Our target is a DUF1311 domain-containing protein from Salmonella enterica, and we begin with a 76-residue minibinder set against its helices. Every structure here is computed, and every verdict on binding is a prediction from a modeled interface, with nothing measured.

Target sequence: MKKALILCLMFSFSSMADQYSACIDKSDGVTSNIRDCDVQEMERLDHLLNKAYKHIINELKQNEQPEQVNRLKEAQRAWLKYRDANCGFIYSETGGTIDLLNGDGCIIEMTKDRAKQLEEFAEQYD

Starting binder: MSDFLDSFDEDDLELFKDSFMSFMAPNQDFVDAVKSGSTSFEDAAKSLSGNSQASYFIKSYKEYFEIFKEEKEEKQ

Folding the sequences together gives this model.
């Protein structure tokens, strides 16, 4: 089908996100399996974030902007503290097992959002 | 794991400890061990070496801190 060719071209950018969905599908709703999937997704998102961060830092260094390098470093340290405190509230919200999954979701979504912000900022230097 | 934490400078270790306590808050045995003072933070964290979530969190923060230091050192 001609549909498969088009999907192949567009699929290359979405295939990493599909790995998380496939992992969740294989989890069969078992909390420990879901949490292993969540860890894999957190690792993927950390990598995307750090790639964008390094890109921005390299551009700032080439433009001899050491003050901006320090500001971005401090922003990232503050963001890590905020993310983990915010999600930490969720990890302890009920005392039940659902907290583990909701907290994982919080980490995933906040890291995804930050990676997107840094990727968009990095594109300004291209 | 405990060797890993020895490489953190004071500011990095403080940030990591606060975040790790928040992340591992659902693990009551860990929280109780650290808060009671009967086990050091480092030894309590080492006891979680088989916990995939704890291992992820430690690896993630090591990578963040190394990237932050790498930019500092290359600034020479």
């Amino acid at each position: 089908m001609k549909k498969a060719l088009i999907l192949c071209l567009m699929f290359s950018f979405s295939s990493m996100a599909d790995q998380y969905s496939a992992c969740i599908d294989k989890s069969d709703g078992v909390t420990s399996n879901i949490r292993d999937c969540d860890v894999q997704e957190m690792e993927r998102l950390d990598h995307l974030l750090n790639k964008a961060y390094k890109h921005i830092i390299n551009e700032l260094k080439q433009n001899e902007q050491p003050e901006q390098v320090n500001r971005l470093k401090e922003a990232q340290r503050a963001w890590l503290k905020y993310r983990d405190a915010n999600c930490g509230f969720i990890y302890s919200e009920t005392g039940g097992t659902i907290d583990l999954l909701n907290g994982d979701g919080c980490i995933i979504e906040m890291t995804k959002d930050r990676a997107k912000q840094l990727e968009e900022f990095a594109e300004q230097y291209d | 794991m405990s060797d890993f934490l020895d490489s953190f400078d004071e500011d990095d270790l403080e940030l990591f400890k606060d975040s790790f306590m928040s992340f591992m808050a659902p693990n009551q045995d860990f929280v109780d061990a650290v808060k009671s003072g009967s086990t050091s933070f480092e030894d309590a964290a080492k006891s979680l070496s088989g916990n995939s979530q704890a291992s992820y969190f430690i690896k993630s923060y090591k990578e963040y801190f190394e990237i932050f230091k790498e930019e500092k050192e290359e600034k020479q």

The binder docks mainly through its first and fourth helices. Along the first, Asp12 forms a salt bridge with the target's Arg77, Ser19 hydrogen-bonds to the target's Asp84, and Phe23 rests on the target's Tyr91. The fourth lays Tyr56, Phe57, Tyr61, Tyr64 and Phe68 across a surface that runs from acidic residues, such as the target's Glu43 and Asp46, to the target's Leu80 and its basic neighbors. We make one substitution at a time and compare each mutant with the running best.

## Ile67Tyr

We start late in the fourth helix, where the binder's Ile67 lies against the target's Asn50, Tyr53 and Lys54. With tyrosine here, predicted affinity falls sharply. The mutant has no reliable docked position, so we cannot read its contacts, but a plausible inference is that the ring is too bulky for this spot.

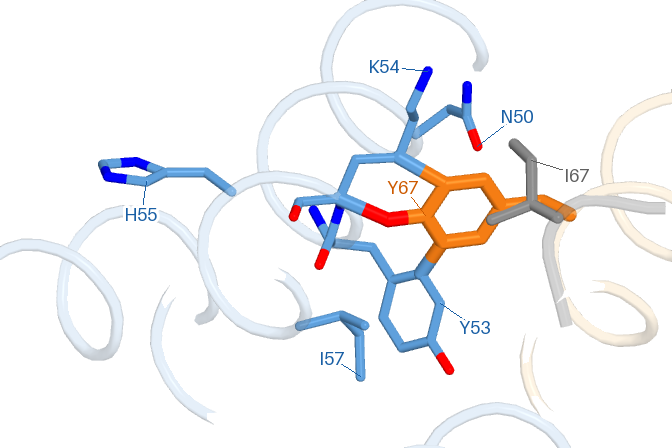
Ile67Tyr near the target's Asn50, Tyr53 and Lys54, with the old side chain gray, the new one orange and target residues blue. Here and below, any dashes link polar atoms that lie close in one sampled model; the text counts only contacts that most of the models share.

## Tyr64Leu

The binder's Tyr64 hydrogen-bonds to the target's Asp46 and presses against that residue, Leu49, Asn50 and Leu80. Put in leucine, and computed binding goes down. Leucine holds on to only the target's Leu80, and a new hydrogen bond from the binder's Glu71 to the target's Tyr53 does not compensate. It seems a greasy side chain needs more breadth to span this patch.

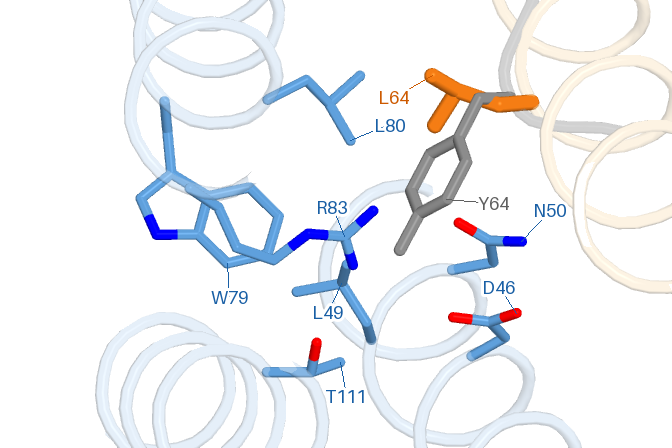
Tyr64Leu among the target's Asp46, Leu49, Asn50 and Leu80.

## Ile67Ser

Back at Ile67, beside the target's Asn50, Tyr53 and Lys54, we now try serine. This mutant scores about level with the starting design. Serine still meets the target's Tyr53 and Lys54, and the binder's Tyr64 picks up the target's Trp79. So the position appears to tolerate shrinking much more readily than enlargement.

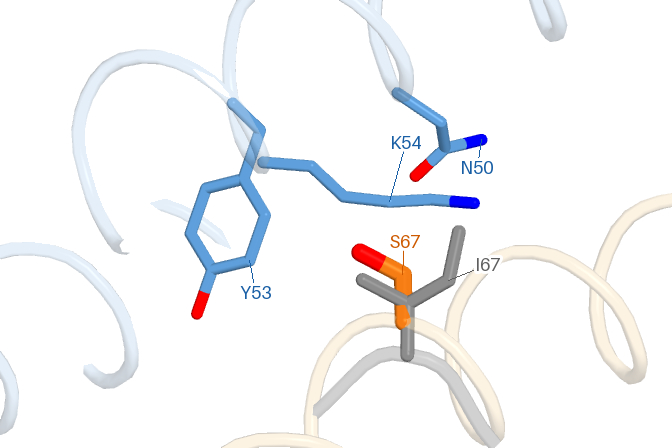
Ile67Ser beside the target's Asn50, Tyr53 and Lys54.

## Ser52Lys

Near the start of the fourth helix, Ser52 makes a hydrogen bond to the target's Asp36. When it becomes lysine, predicted affinity increases. The lysine lies along that aspartate and forms a salt bridge with it, so the likely gain is a positive charge meeting an acidic part of the target. Farther away, the binder's Glu74 loses its salt bridge to the target's Lys61. We carry Lys52 forward in our new running best.

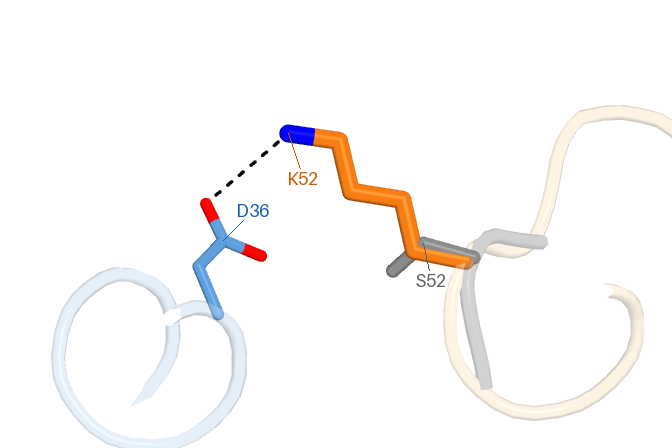
Ser52Lys next to the target's Asp36.

## Tyr61Val

The binder's Tyr61 leans on the target's Leu80 and hydrogen-bonds to the target's Asp84. The valine mutant ranks far lower than the running best. Valine makes no lasting contact with the target, and the binder's Phe68 also lets go of Leu80, although Tyr64 gains the target's Trp79. This short side chain probably cannot cross the gap, and it has no polar group to offer the aspartate.

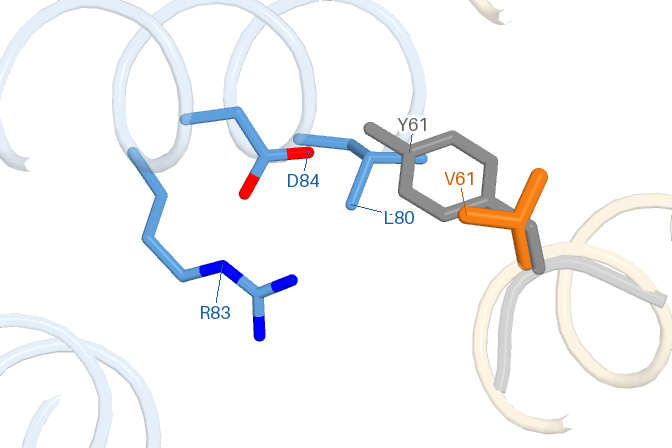
Tyr61Val with the target's Leu80, Arg83 and Asp84.

## Ala54Leu

Ala54 sits in the binder's fourth helix without any persistent contact with the target. Change it to leucine, and predicted affinity decreases steeply. Leucine does not engage the target either. Elsewhere, the binder's Phe57 leaves the target's Asp84, Lys59 pairs with the target's Glu43, and Glu71 meets the target's Val69 and Lys73. These shifts do not readily explain the drop. Perhaps the extra bulk disturbs the binder's own packing.

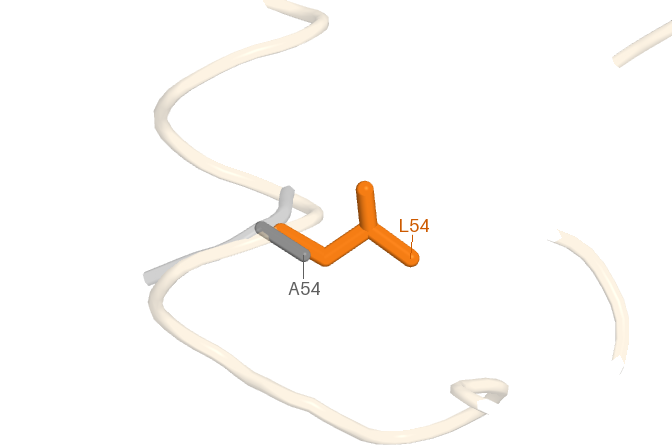
Ala54Leu, with no target residue close enough to be drawn.

## Tyr64Glu

Now glutamate replaces Tyr64, the ring that covers the target's Asp46, Leu49, Asn50 and Leu80. Computed binding goes down a long way. Like leucine, glutamate keeps only the target's Leu80. It also brings negative charge into a partly hydrophobic patch bordered by Asp46, which may be why it costs more than leucine does.

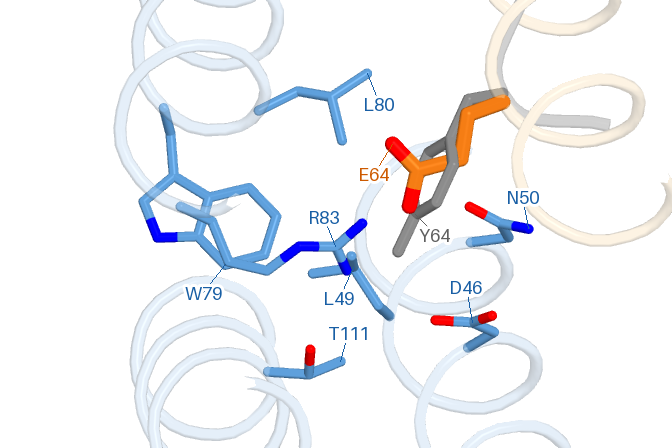
Tyr64Glu amid the target's Asp46, Leu49, Asn50 and Leu80.

## Gln76Leu

The binder's last residue, Gln76, has no regular partner on the target. With leucine in its place, predicted affinity is essentially unchanged. The new side chain finds no partner either, and a hydrophobic group presumably adds little when it has nothing to bury against.

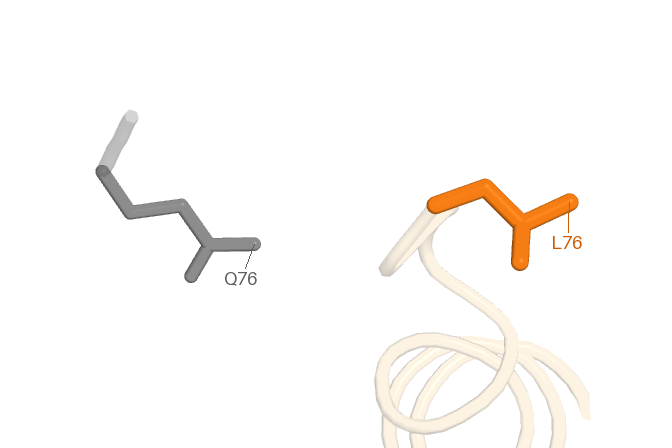
Gln76Leu, with the old binder laid onto the new pose and no target residue near enough to show.

## Phe23Met

Over on the first helix, Phe23 rests against the target's Tyr91. Methionine here scores about the same as the running best. Its flexible chain reaches the target's Asp84 and Ile107 as well as Tyr91, while the binder's Phe57 trades Asp84 for Ile107. The ring seems dispensable, but touching more residues does not by itself improve the prediction.

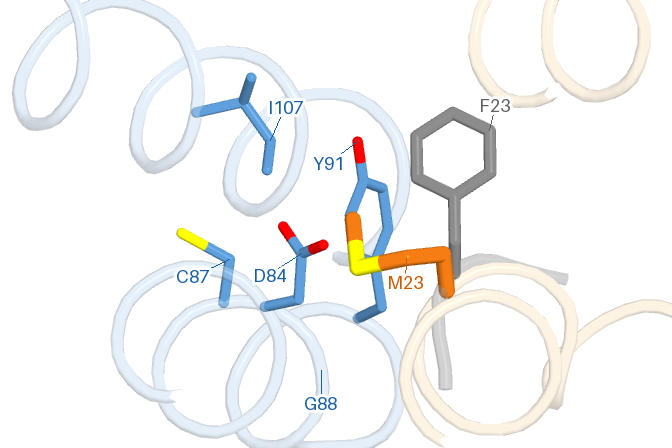
Phe23Met near the target's Asp84, Tyr91 and Ile107.

## Glu74Lys

Glu74, in the binder's tail, has had no stable contact since its salt bridge to the target's Lys61 disappeared. We reverse its charge with lysine, and computed binding holds steady. Lysine also stays clear of the target, which probably explains why the sign of the charge matters so little.

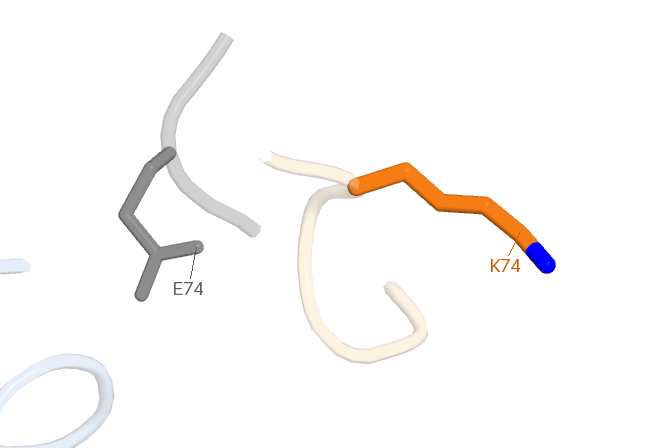
Glu74Lys, with the old binder superimposed on the new pose and no target residue within drawing range.

## Tyr64Phe

Here we remove just the hydroxyl of Tyr64, which bonds to the target's Asp46 while the ring contacts the target's Leu49, Asn50 and Leu80. The mutant ranks about even with the running best. Phenylalanine gives up Asp46 but keeps the other partners. Set beside leucine and glutamate, this suggests that the broad aromatic ring does most of the work, and that the hydrogen bond is optional.

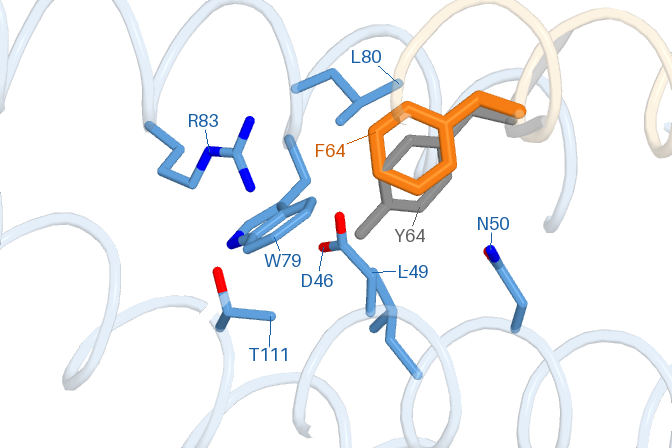
Tyr64Phe against the target's Asp46, Leu49, Asn50 and Leu80.

## Phe23Leu

We return to Phe23 and its contact with the target's Tyr91, this time with leucine. Predicted affinity rises. Leucine touches the target's Asp84 along with Tyr91, and the binder's Phe57 again leaves Asp84. The binder's Gln53 now hydrogen-bonds to the backbone of the target's Arg35 and to Asp104, also resting against the latter.

Methionine reaches Asp84 too, without benefit, so that contact alone is an unlikely explanation. Leucine's compact, branched shape may simply let the binder settle better. Leu23 joins Lys52 in the running best.

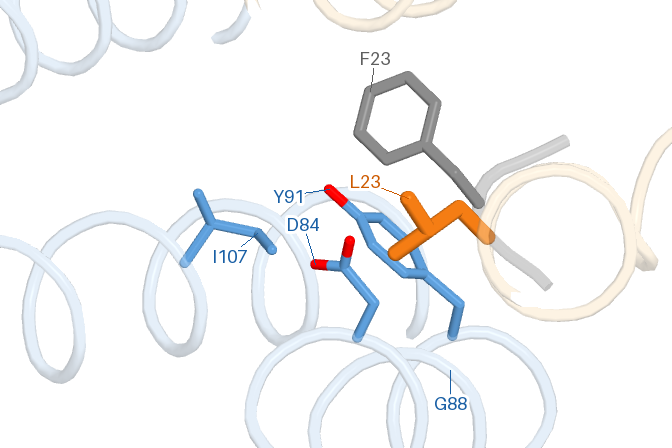
Phe23Leu with the target's Asp84, Gly88, Tyr91 and Ile107.

## Tyr61Gln

In this background, Tyr61 touches the target's Leu80 and Asp84 and still hydrogen-bonds to the aspartate. Glutamine in its place scores below the running best. That happens even though it keeps both the Leu80 contact and the hydrogen bond.

Around it, the binder's Phe57, Tyr64 and Phe65 gain contacts, but Phe68 loses the target's Lys73 and Leu80, and Asp11 loses a backbone hydrogen bond with the target's Arg77. Taken with valine, this suggests that reach and polarity help, but that the ring's bulk is needed too.

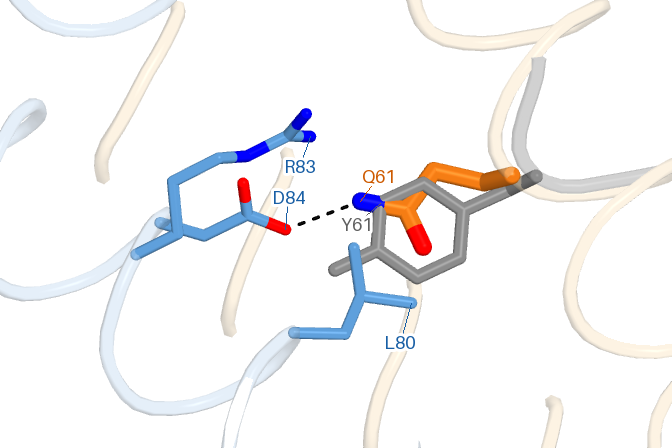
Tyr61Gln beside the target's Leu80, Arg83 and Asp84.

## Phe65Met

The binder's Phe65 only grazes the target's Arg77. With methionine there, the design ranks lower. Methionine brushes the target's Arg77 and Leu80, and the binder's Phe57 gains the target's Tyr91, but Phe68 slips off Leu80, as it does in both Tyr61 mutants. Phe65 may therefore help by bracing its aromatic neighbors.

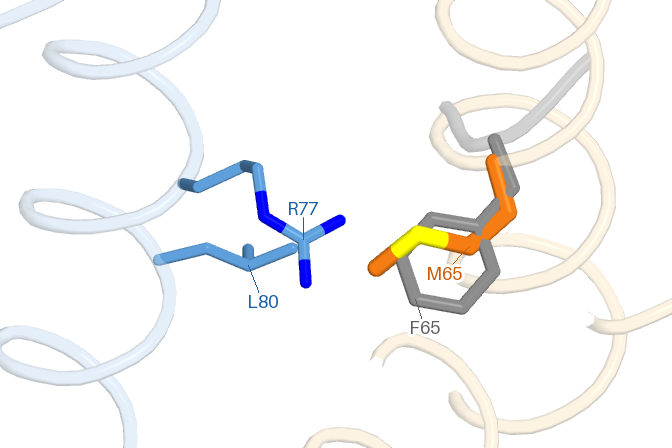
Phe65Met near the target's Arg77 and Leu80.

## Lys72Asp

Lys72 lies in the binder's tail and makes no sustained contact with the target. Swapping it for aspartate leaves predicted affinity about where it is. The aspartate does form a salt bridge with the target's Lys73, but an exposed pair on a mobile tail may barely repay the cost of ordering it and displacing water.

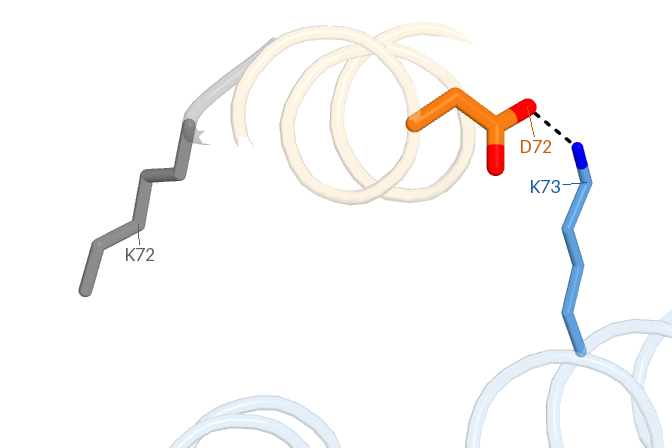
Lys72Asp and the target's Lys73, with the old binder overlaid on the new pose.

## Gln53Asn

The binder's Gln53 contacts the target's Arg35, Val39 and Asp104, with hydrogen bonds to the Arg35 backbone and to Asp104. We shorten it to asparagine, and computed binding hardly moves. Asparagine retains only its packing against Arg35. Meanwhile, the binder's Tyr64 gains a hydrogen bond to the target's Arg83, and Ser60 loses its bond to the target's Asp46. Either these changes offset each other or the glutamine's bonds contribute little, so we should hesitate to credit them for the Leu23 result.

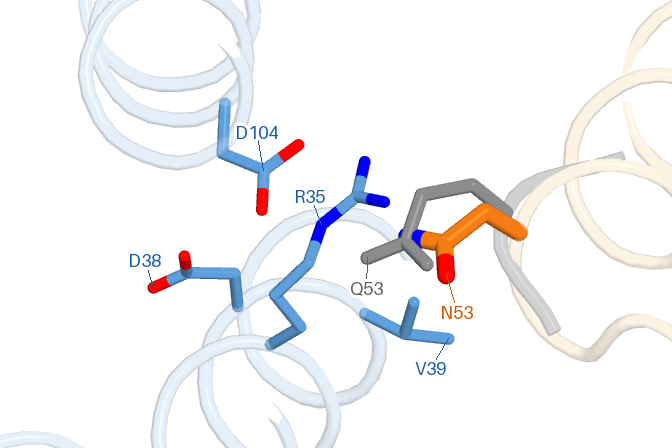
Gln53Asn among the target's Arg35, Asp38, Val39 and Asp104.

## Ser60Glu

In the middle of the fourth helix, Ser60 hydrogen-bonds to the target's Asp46. On substituting glutamate, predicted affinity falls heavily. The binder adopts a different pose, with the new carboxylate against the target's Glu43 and the bond to Asp46 gone. Repulsion between like charges is the probable cause, perhaps aggravated by the longer side chain.

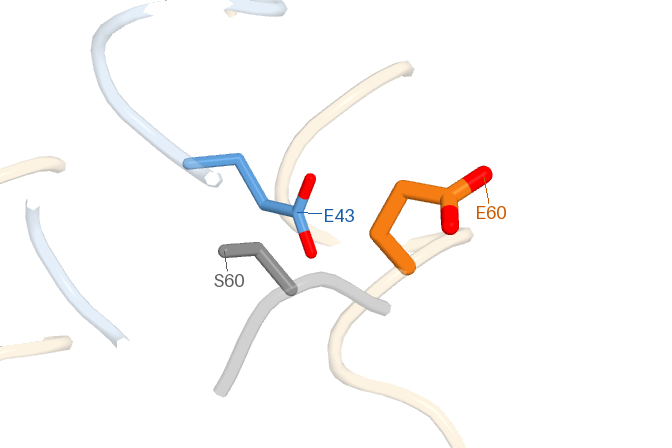
Ser60Glu by the target's Glu43, with the old binder laid onto the new pose.

## Glu73Lys

The binder's Glu73 is another tail residue with no consistent partner on the target. Its lysine mutant scores on a par with the running best. Lysine makes no stable contact either, in keeping with a tail that seems largely indifferent to charge.

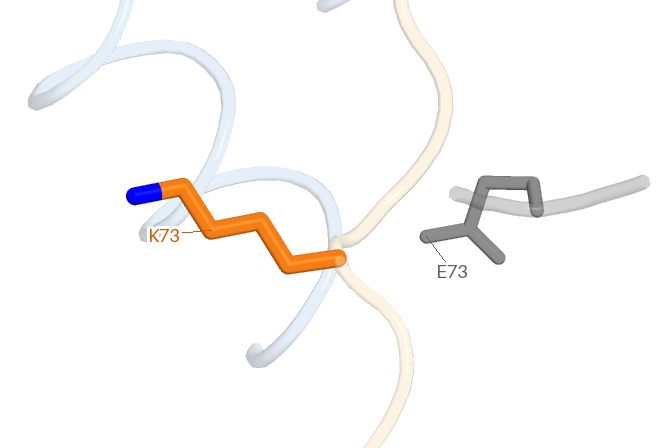
Glu73Lys, with the old binder superimposed on the new pose and no target residue close enough to appear.

## The design and its target

The best design overall carries Ser52Lys and Phe23Leu. It ranks far higher than the starting design, and its interface is predicted with confidence.

Final binder: MSDFLDSFDEDDLELFKDSFMSLMAPNQDFVDAVKSGSTSFEDAAKSLSGNKQASYFIKSYKEYFEIFKEEKEEKQ

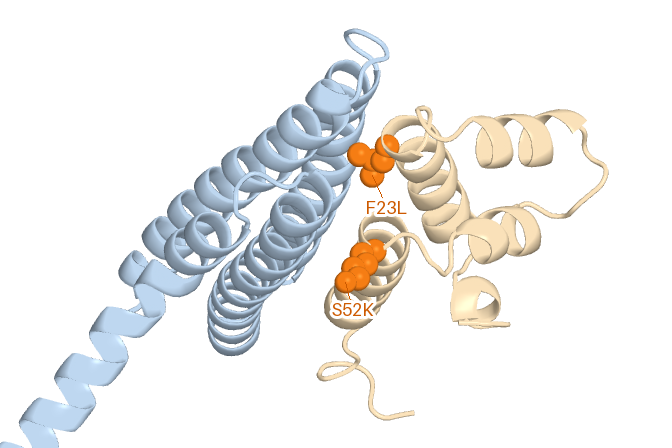
The whole final complex, with the target pale blue, the binder pale orange and the substituted side chains Leu23 and Lys52 as orange spheres.

So what does this target want? The predictions favor an aromatic core on the binder's fourth helix. Position 64 needs a ring, either tyrosine or phenylalanine, over the target's Leu49, Asn50 and Leu80. Position 61 does best with tyrosine reaching the target's Leu80 and Asp84, and position 65 prefers phenylalanine to methionine. The binder's Tyr56 and Phe68 also make broad contacts, as Asp12, Leu15 and Ser19 hold the first helix against the target, though none of these is varied here.

Around that core, the predictions favor lysine at binder position 52, facing the target's Asp36, leucine at 23 against the target's Tyr91, and a small, neutral serine at 60 near the target's Asp46. They argue against negative charge at binder positions 60 and 64, against stripping the core of its rings, and against added bulk at 54 or 67. The substitutions tried in the tail leave predicted binding much the same, even when they make a new salt bridge.